Substitutions in a nanobody against a Clostridiaceae SCP2 domain-containing protein

The target was an SCP2 domain-containing protein from Clostridiaceae: MSDRKTYASGKKFWQVITTMVDFLNADQEENGYIPEDLELKVGYRMDDIGFHHTIVIENGYMKAKEGILEDADVIVKISSQTFHDMNTGKLNPMEALTASLFDFEKGDIGQILLAGNMPTMAYYRRACEKHGIQ

The starting nanobody, numbered sequentially rather than by an antibody scheme, was: QVQLVESGGGLVQPRGSLRLSCAASGFPFDSFNMSWYRQAPGKEREMVSTIHWFFGITNYSDSVKGRFTISRDNAKNTVYLHMNSLKPEDTAVYYCNAPGPRNAPWGQGTQVTVSS

Co-folded model of the target and the binder:
Amino acid sequence: MSDRKTYASGKKFWQVITTMVDFLNADQEENGYIPEDLELKVGYRMDDIGFHHTIVIENGYMKAKEGILEDADVIVKISSQTFHDMNTGKLNPMEALTASLFDFEKGDIGQILLAGNMPTMAYYRRACEKHGIQ
Amino acid sequence: QVQLVESGGGLVQPRGSLRLSCAASGFPFDSFNMSWYRQAPGKEREMVSTIHWFFGITNYSDSVKGRFTISRDNAKNTVYLHMNSLKPEDTAVYYCNAPGPRNAPWGQGTQVTVSS
Repeated sequence: MSDRKTYASGKKFWQVITTMVDFLNADQEENGYIPEDLELKVGYRMDDIGFHHTIVIENGYMKAKEGILEDADVIVKISSQTFHDMNTGKLNPMEALTASLFDFEKGDIGQILLAGNMPTMAYYRRACEKHGIQ
Repeated sequence: QVQLVESGGGLVQPRGSLRLSCAASGFPFDSFNMSWYRQAPGKEREMVSTIHWFFGITNYSDSVKGRFTISRDNAKNTVYLHMNSLKPEDTAVYYCNAPGPRNAPWGQGTQVTVSS
């Protein structure tokens, strides 16, 4: 009960992330939430599930790629459980940062903050719903 | 349809306080930064304060730092500007906005007038 794990493997996590990206991109043509001049590559190292990926933002669209790209601007070390809890409202992101539940292997929070608005939390929650993830 | 409705303005004496509200609808509010801007007669609209959607980090222009506080309530889709120690130079129409959405319109704004 107190040992609940949302992701047992990188496979399920990857399904959620690619679905999230698909939802965001599908809405980009109508809403334009991703600025067309934004270029940013954010790597995520998730040792708890042995899975790493990079979110690439360019030309007004988002892509998810397996692994950490050599030219990533930012690399975040974060468990899949911390990632999930922050993006579903179960964990306050500033408290998580202050408690060192994630940290930056490359870059800093300022680079992410300068990326502006992207409603990734809303799309992440929709993707979780589609895949039966609480 | 994105809608932003500002309220809470009025006439106030110097060193007084006001709380402005901005009711937002038509977009995923809890996933967007929210900002307050103001425009005095004959001047360009200027940023006053911003609050980050995820981390809650706030920023303020130098002219209001220490006197104004931005906050948000995601359950009510509302952003606030708490203004203390008001000065005549704070007189302006105040607007909220969500920087980033391609077609986020400006609301009608709310007038704040600080008498001298």

All structures and binding effects described here were computed, and none was measured.

The first step combined F32->Y in the binder's CDR1 with W53->Y in CDR2, and the pair was predicted to bind more tightly than the starting design. F32 had packed against target Y33, N117 and P119. Tyrosine kept the ring against Y33 and P119 and added a hydrogen bond to Y33. W53 had only rested on target M121, whereas Y53 also reached P119 and hydrogen-bonded to T120 and the backbone of M118. Nearby, binder S31 shifted from target P119 to A122, and binder N33 lost a backbone hydrogen bond to target N117. Both new rings seemed to gain polar partners, though their shares of the benefit could not be separated. The pair became the baseline, the best design so far.

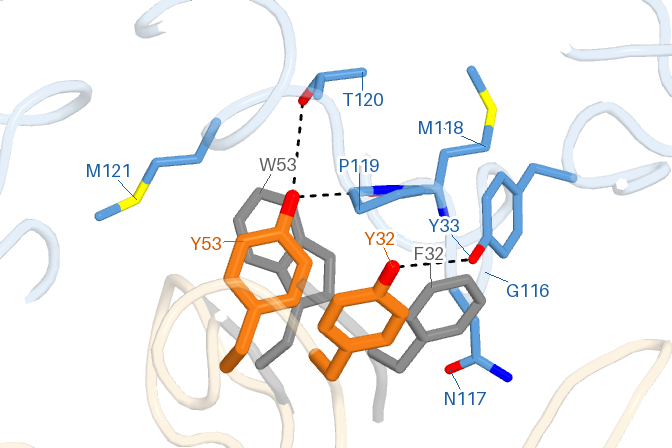
F32->Y and W53->Y near target Y33, M118, P119, T120 and M121, with old side chains in gray, new ones in orange and target residues in blue. Only one of the repeated predictions is pictured each time, with dashes for its possible hydrogen bonds; the text counts only contacts that most of the models share.

The next step, I57->E in CDR2, probably cost affinity. Both side chains lay against target L113, but glutamate brought a charge to a hydrocarbon neighbor and found no salt bridge. The cost of shedding water from that carboxylate may explain the loss. I57 stayed.

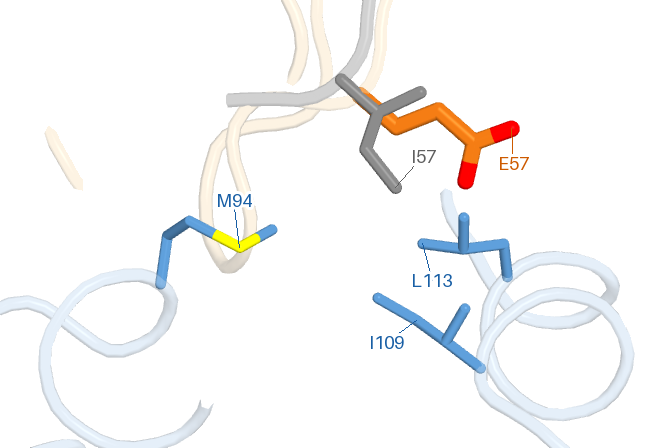
I57->E beside target M94, I109 and L113.

With F55->Y in CDR2, the binder was expected to bind less tightly. F55 sat among target P93, M94, F102 and I109. Tyrosine kept most of these neighbors but traded F102 for L113, and its hydroxyl made no hydrogen bond. This nonpolar patch apparently offered nothing to a polar tip, so F55 was retained.

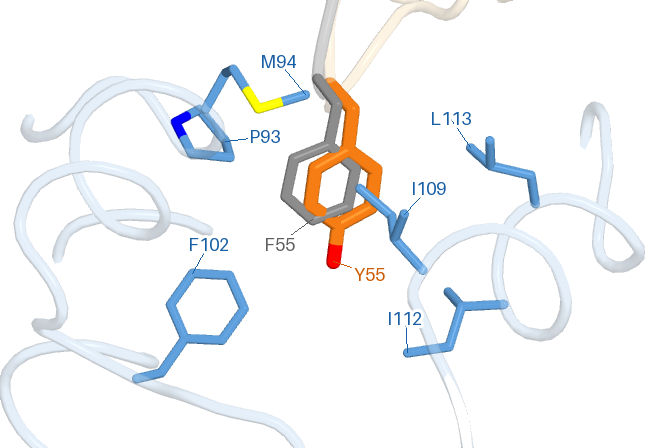
F55->Y among target P93, M94, F102, I109 and L113.

The complex bearing S31->D in CDR1 and F54->I in CDR2 was predicted to be far looser than the baseline. Binder S31 had touched target A122 and hydrogen-bonded to its backbone, while F54 had covered target M86, N87, P93 and M121. The variant could not be placed reliably on the target, leaving no new contacts to inspect. Either the added charge or the lost aromatic ring could have been responsible, and both substitutions were dropped.

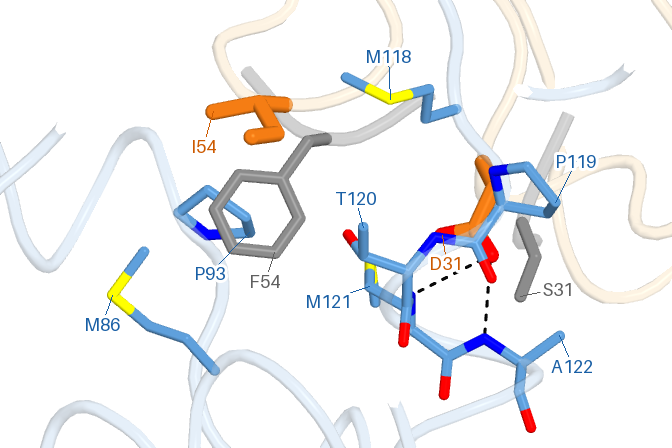
S31->D and F54->I with target M86, P93, M121 and A122.

The model estimated that S31->L sharply diminished binding. Again, no dependable bound structure emerged. Serine's small hydroxyl group can approach a backbone closely, as it did at target A122, whereas leucine is bulkier and its side chain cannot hydrogen-bond. Crowding, the missing bond or both may have mattered. The baseline kept S31.

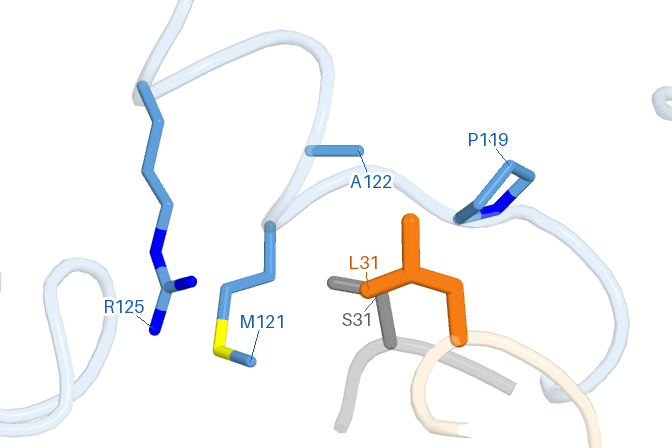
S31->L near target P119, M121, A122 and R125.

Against the target, the H52->L variant in CDR2 performed far worse than the baseline in the predictions. H52 had leaned on target L113, seemingly a good partner for another leucine, yet the variant's position on the target was uncertain. That contact did not explain the result, although histidine's polarity or flat shape may have been important. The substitution was discarded.

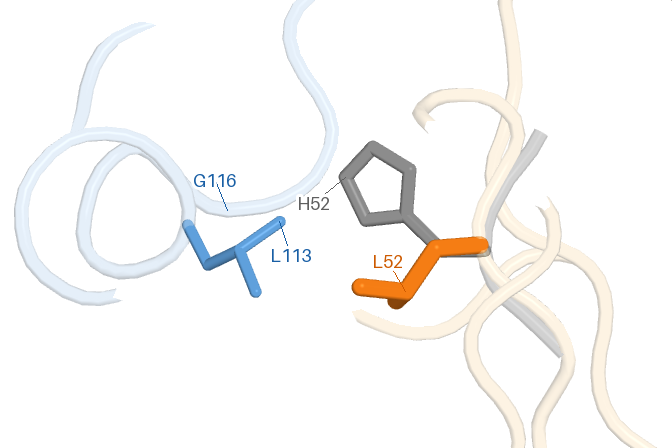
H52->L beside target L113 and G116.

For P99->L in CDR3, the prediction was looser binding. Proline and leucine each only grazed target N117, and binder F55 even picked up a contact with target L113, so the contacts gave no clear reason. Proline restricts the backbone and may have helped hold the loop in shape. P99 remained.

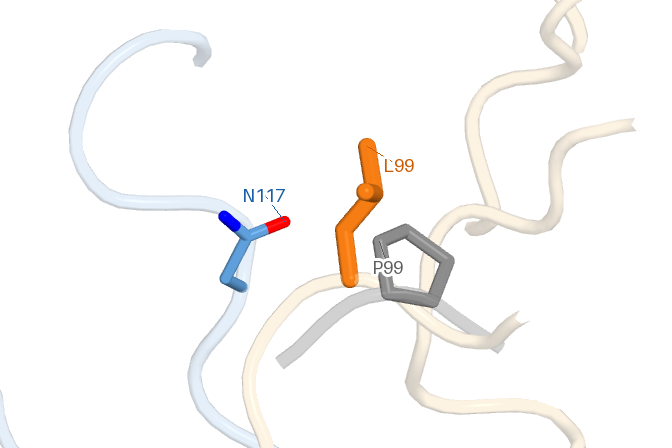
P99->L next to target N117.

Y53->R probably brought a large loss in affinity. The binder's tyrosine had lain against target P119 and M121 while hydrogen-bonding to T120 and the M118 backbone. With arginine, the model settled on no convincing arrangement. Arginine can donate hydrogen bonds, but its flexible, charged chain was presumably a poor replacement for a rigid ring on this uncharged stretch. Y53 was kept.

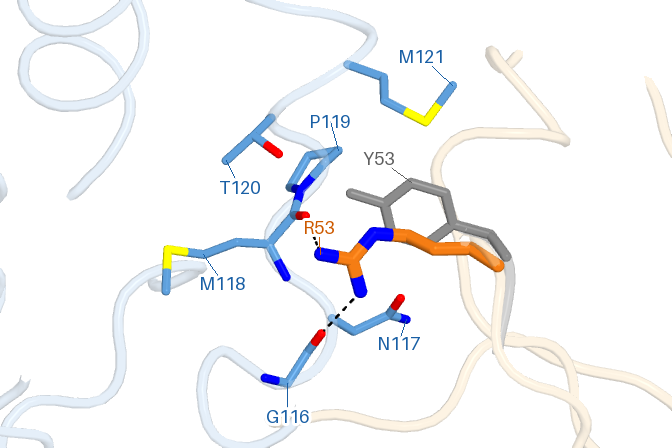
Y53->R along target M118, P119, T120 and M121.

With D30->V and N33->H together in CDR1, the binder was expected to bind much less tightly. Binder D30 had formed a salt bridge with target R125, and binder N33 a hydrogen bond with target N117. Valine cannot pair with a charge, and histidine presents its polar atoms differently from asparagine. Without a trustworthy bound structure or separate variants, the loss could not be assigned to either, and neither was carried forward.

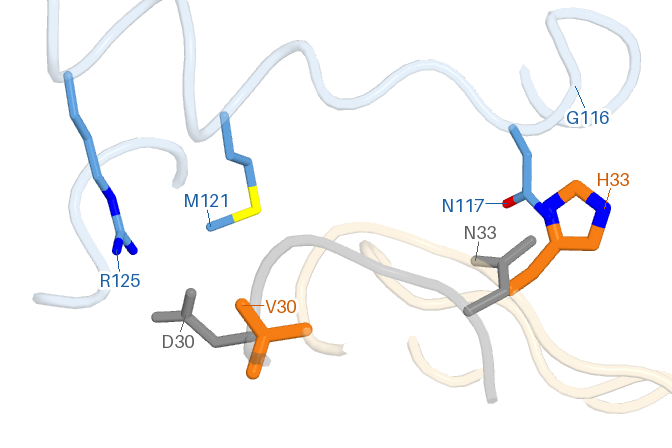
D30->V and N33->H near target N117 and R125.

The complex bearing H52->N was likely tighter than the baseline in the model. Where histidine had packed on target L113, asparagine only brushed L113 and G116, and binder Y53 lost a hydrogen bond to target T120. The contacts therefore did not account for the gain. Taken with the leucine result, it suggested that position 52 suited a compact polar residue better than a hydrophobic one. N52 entered the baseline.

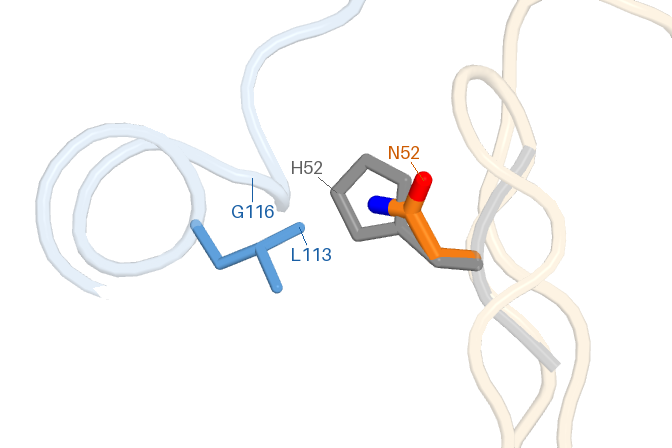
H52->N beside target L113 and G116.

The model estimated that P28->V in CDR1 together with Y53->R greatly weakened binding. Binder P28 had rested on target A122, and Y53 had packed on target P119 and M121 while bonding to the backbone of M118 and T120. The variant had no well-defined placement. Because arginine alone had already been so damaging on the previous baseline, this step revealed little about valine at position 28. Both substitutions were set aside.

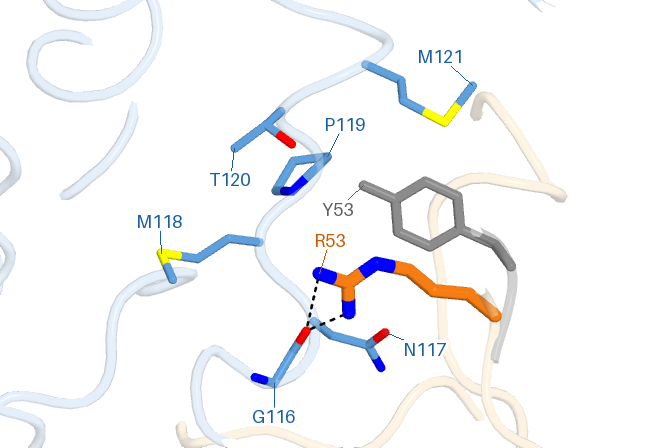
Y53->R near target M118, P119, T120 and M121.

The D30->E variant performed worse than the baseline in the predictions. Glutamate preserved the salt bridge with target R125 and added contact with target M121, so no missing interaction explained the decline. Its extra methylene may have made the same ion pair more strained or more costly to hold still. Binder D30 stayed.

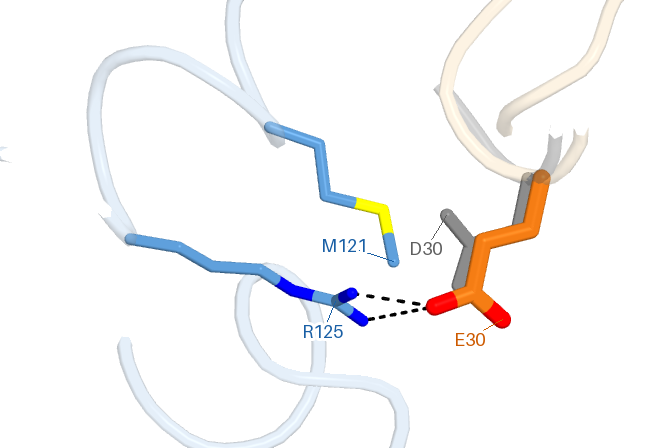
D30->E with target M121 and R125.

For S31->D on its own, the prediction was much looser binding. Aspartate touched target P119 and A122 and formed a salt bridge with R125, but serine's hydrogen bond to the A122 backbone was gone. Binder D30 also lost its own bridge to R125, and binder Y32 came away from P119. The new ion pair thus appeared to displace an existing one while unsettling CDR1. Like leucine, aspartate seemed unable to replace the small hydroxyl, and S31 was retained. This substitution might also have sufficed for the earlier loss alongside F54->I.

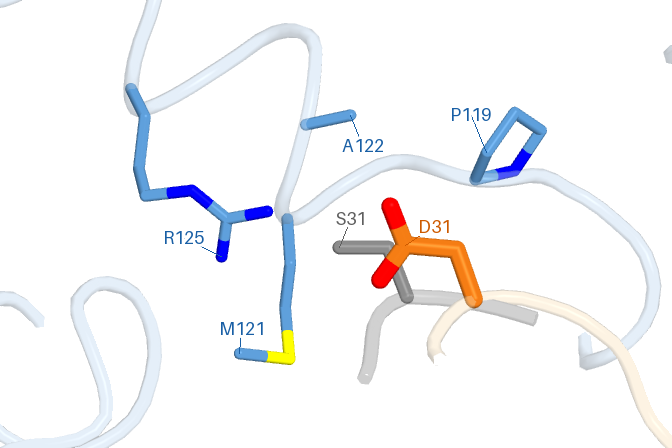
S31->D among target P119, A122 and R125.

P101->W in CDR3 probably gave a large gain in affinity. Proline had touched only target Y33. Tryptophan kept that contact and both packed against and hydrogen-bonded to target N31, while binder N103 gained a hydrogen bond to the backbone of target E30. The broad indole ring, with its NH donor, plausibly suited this mixed aromatic and polar surface, and removing proline may have let the loop settle closer. W101 joined the baseline.

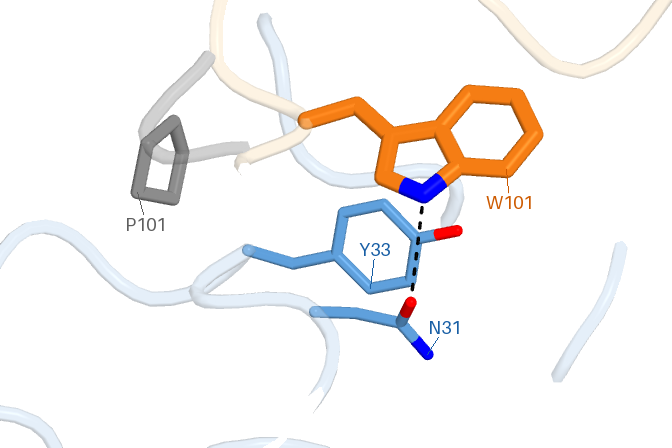
P101->W beside target N31 and Y33, with the old binder laid onto the new pose.

With Y53->V and P99->Y, the binder was expected to bind far less tightly. Valine still touched target M121 but lost tyrosine's packing on P119 and its hydrogen bonds to the backbone of M118, T120 and M121. At binder position 99, tyrosine contacted target N117 just as proline had. The visible losses pointed toward position 53, though an altered CDR3 could also have contributed. The baseline was unchanged.

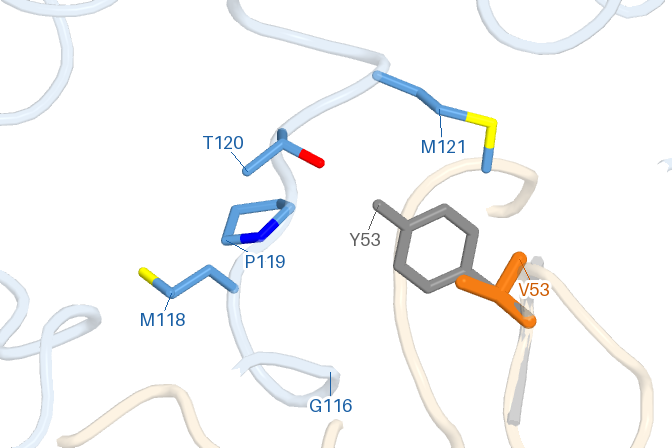
Y53->V along target M118, P119, T120 and M121.

The complex bearing Y32->F was predicted to be far looser than the baseline. The binder's ring still packed on target Y33 and P119, but its hydrogen bond to Y33 disappeared. Binder Y53 moved toward target G116, losing P119 and its bonds to the T120 and M121 backbone. New hydrogen bonds from binder W101 and N103 to the backbone of target N31 did not compensate. Since only a hydroxyl had been removed, that group appeared to help position the wider interface. Y32 was kept.

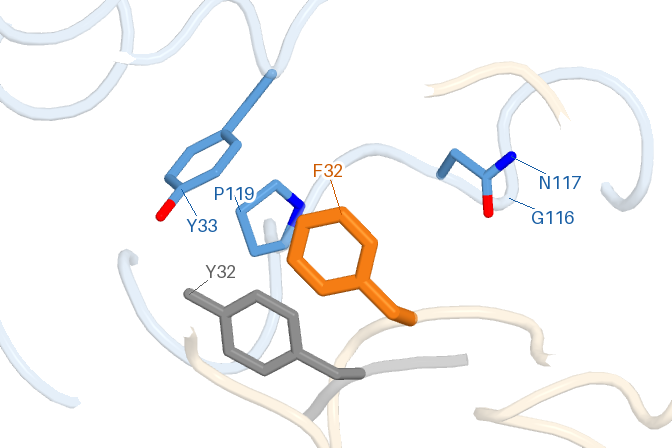
Y32->F near target Y33, G116, N117 and P119.

The best design overall carried F32->Y, H52->N, W53->Y and P101->W. It had a confidently modelled interface and was predicted to bind far better than the starting nanobody.

Its sequence was: QVQLVESGGGLVQPRGSLRLSCAASGFPFDSYNMSWYRQAPGKEREMVSTINYFFGITNYSDSVKGRFTISRDNAKNTVYLHMNSLKPEDTAVYYCNAPGWRNAPWGQGTQVTVSS

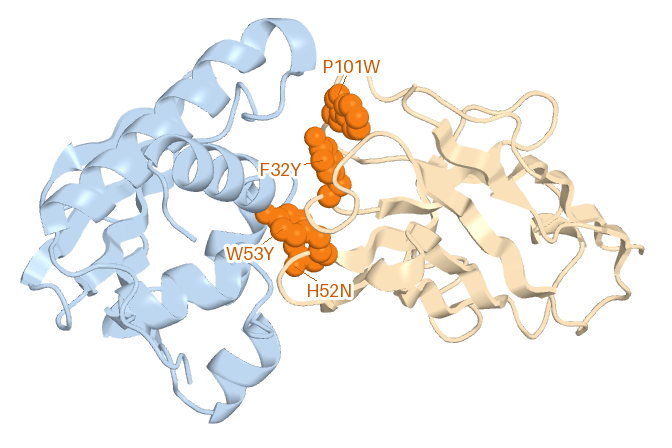
The whole final complex, with the target in pale blue, the binder in pale orange and side chains that differ from the start as orange spheres.

The predictions favored aromatic binder residues with a polar group wherever the target offered a hydrogen-bonding partner: Y32 against target Y33, Y53 along target M118 to M121, and W101 against target N31 and Y33. On the hydrophobic surface formed by target P93, M94, F102, I109 and L113, they favored nonpolar F55 and I57. The binder's short polar residues also fared best, with D30 paired to target R125, S31 at the backbone of target A122, and N52 beside target L113. Binder F54 covered target M86, N87, P93 and M121, and binder N33 bonded to target G116 and N117, although neither was varied alone.

The predictions argued against adding a hydroxyl at binder position 55 or a negative charge at 57, lengthening the acid at 30, enlarging or charging 31, and removing the hydroxyl at 32. They also disfavored leucine at 52 or 99 and arginine at 53. Overall, they favored substitutions that suited the local surface and left the binder's key neighboring contacts in place.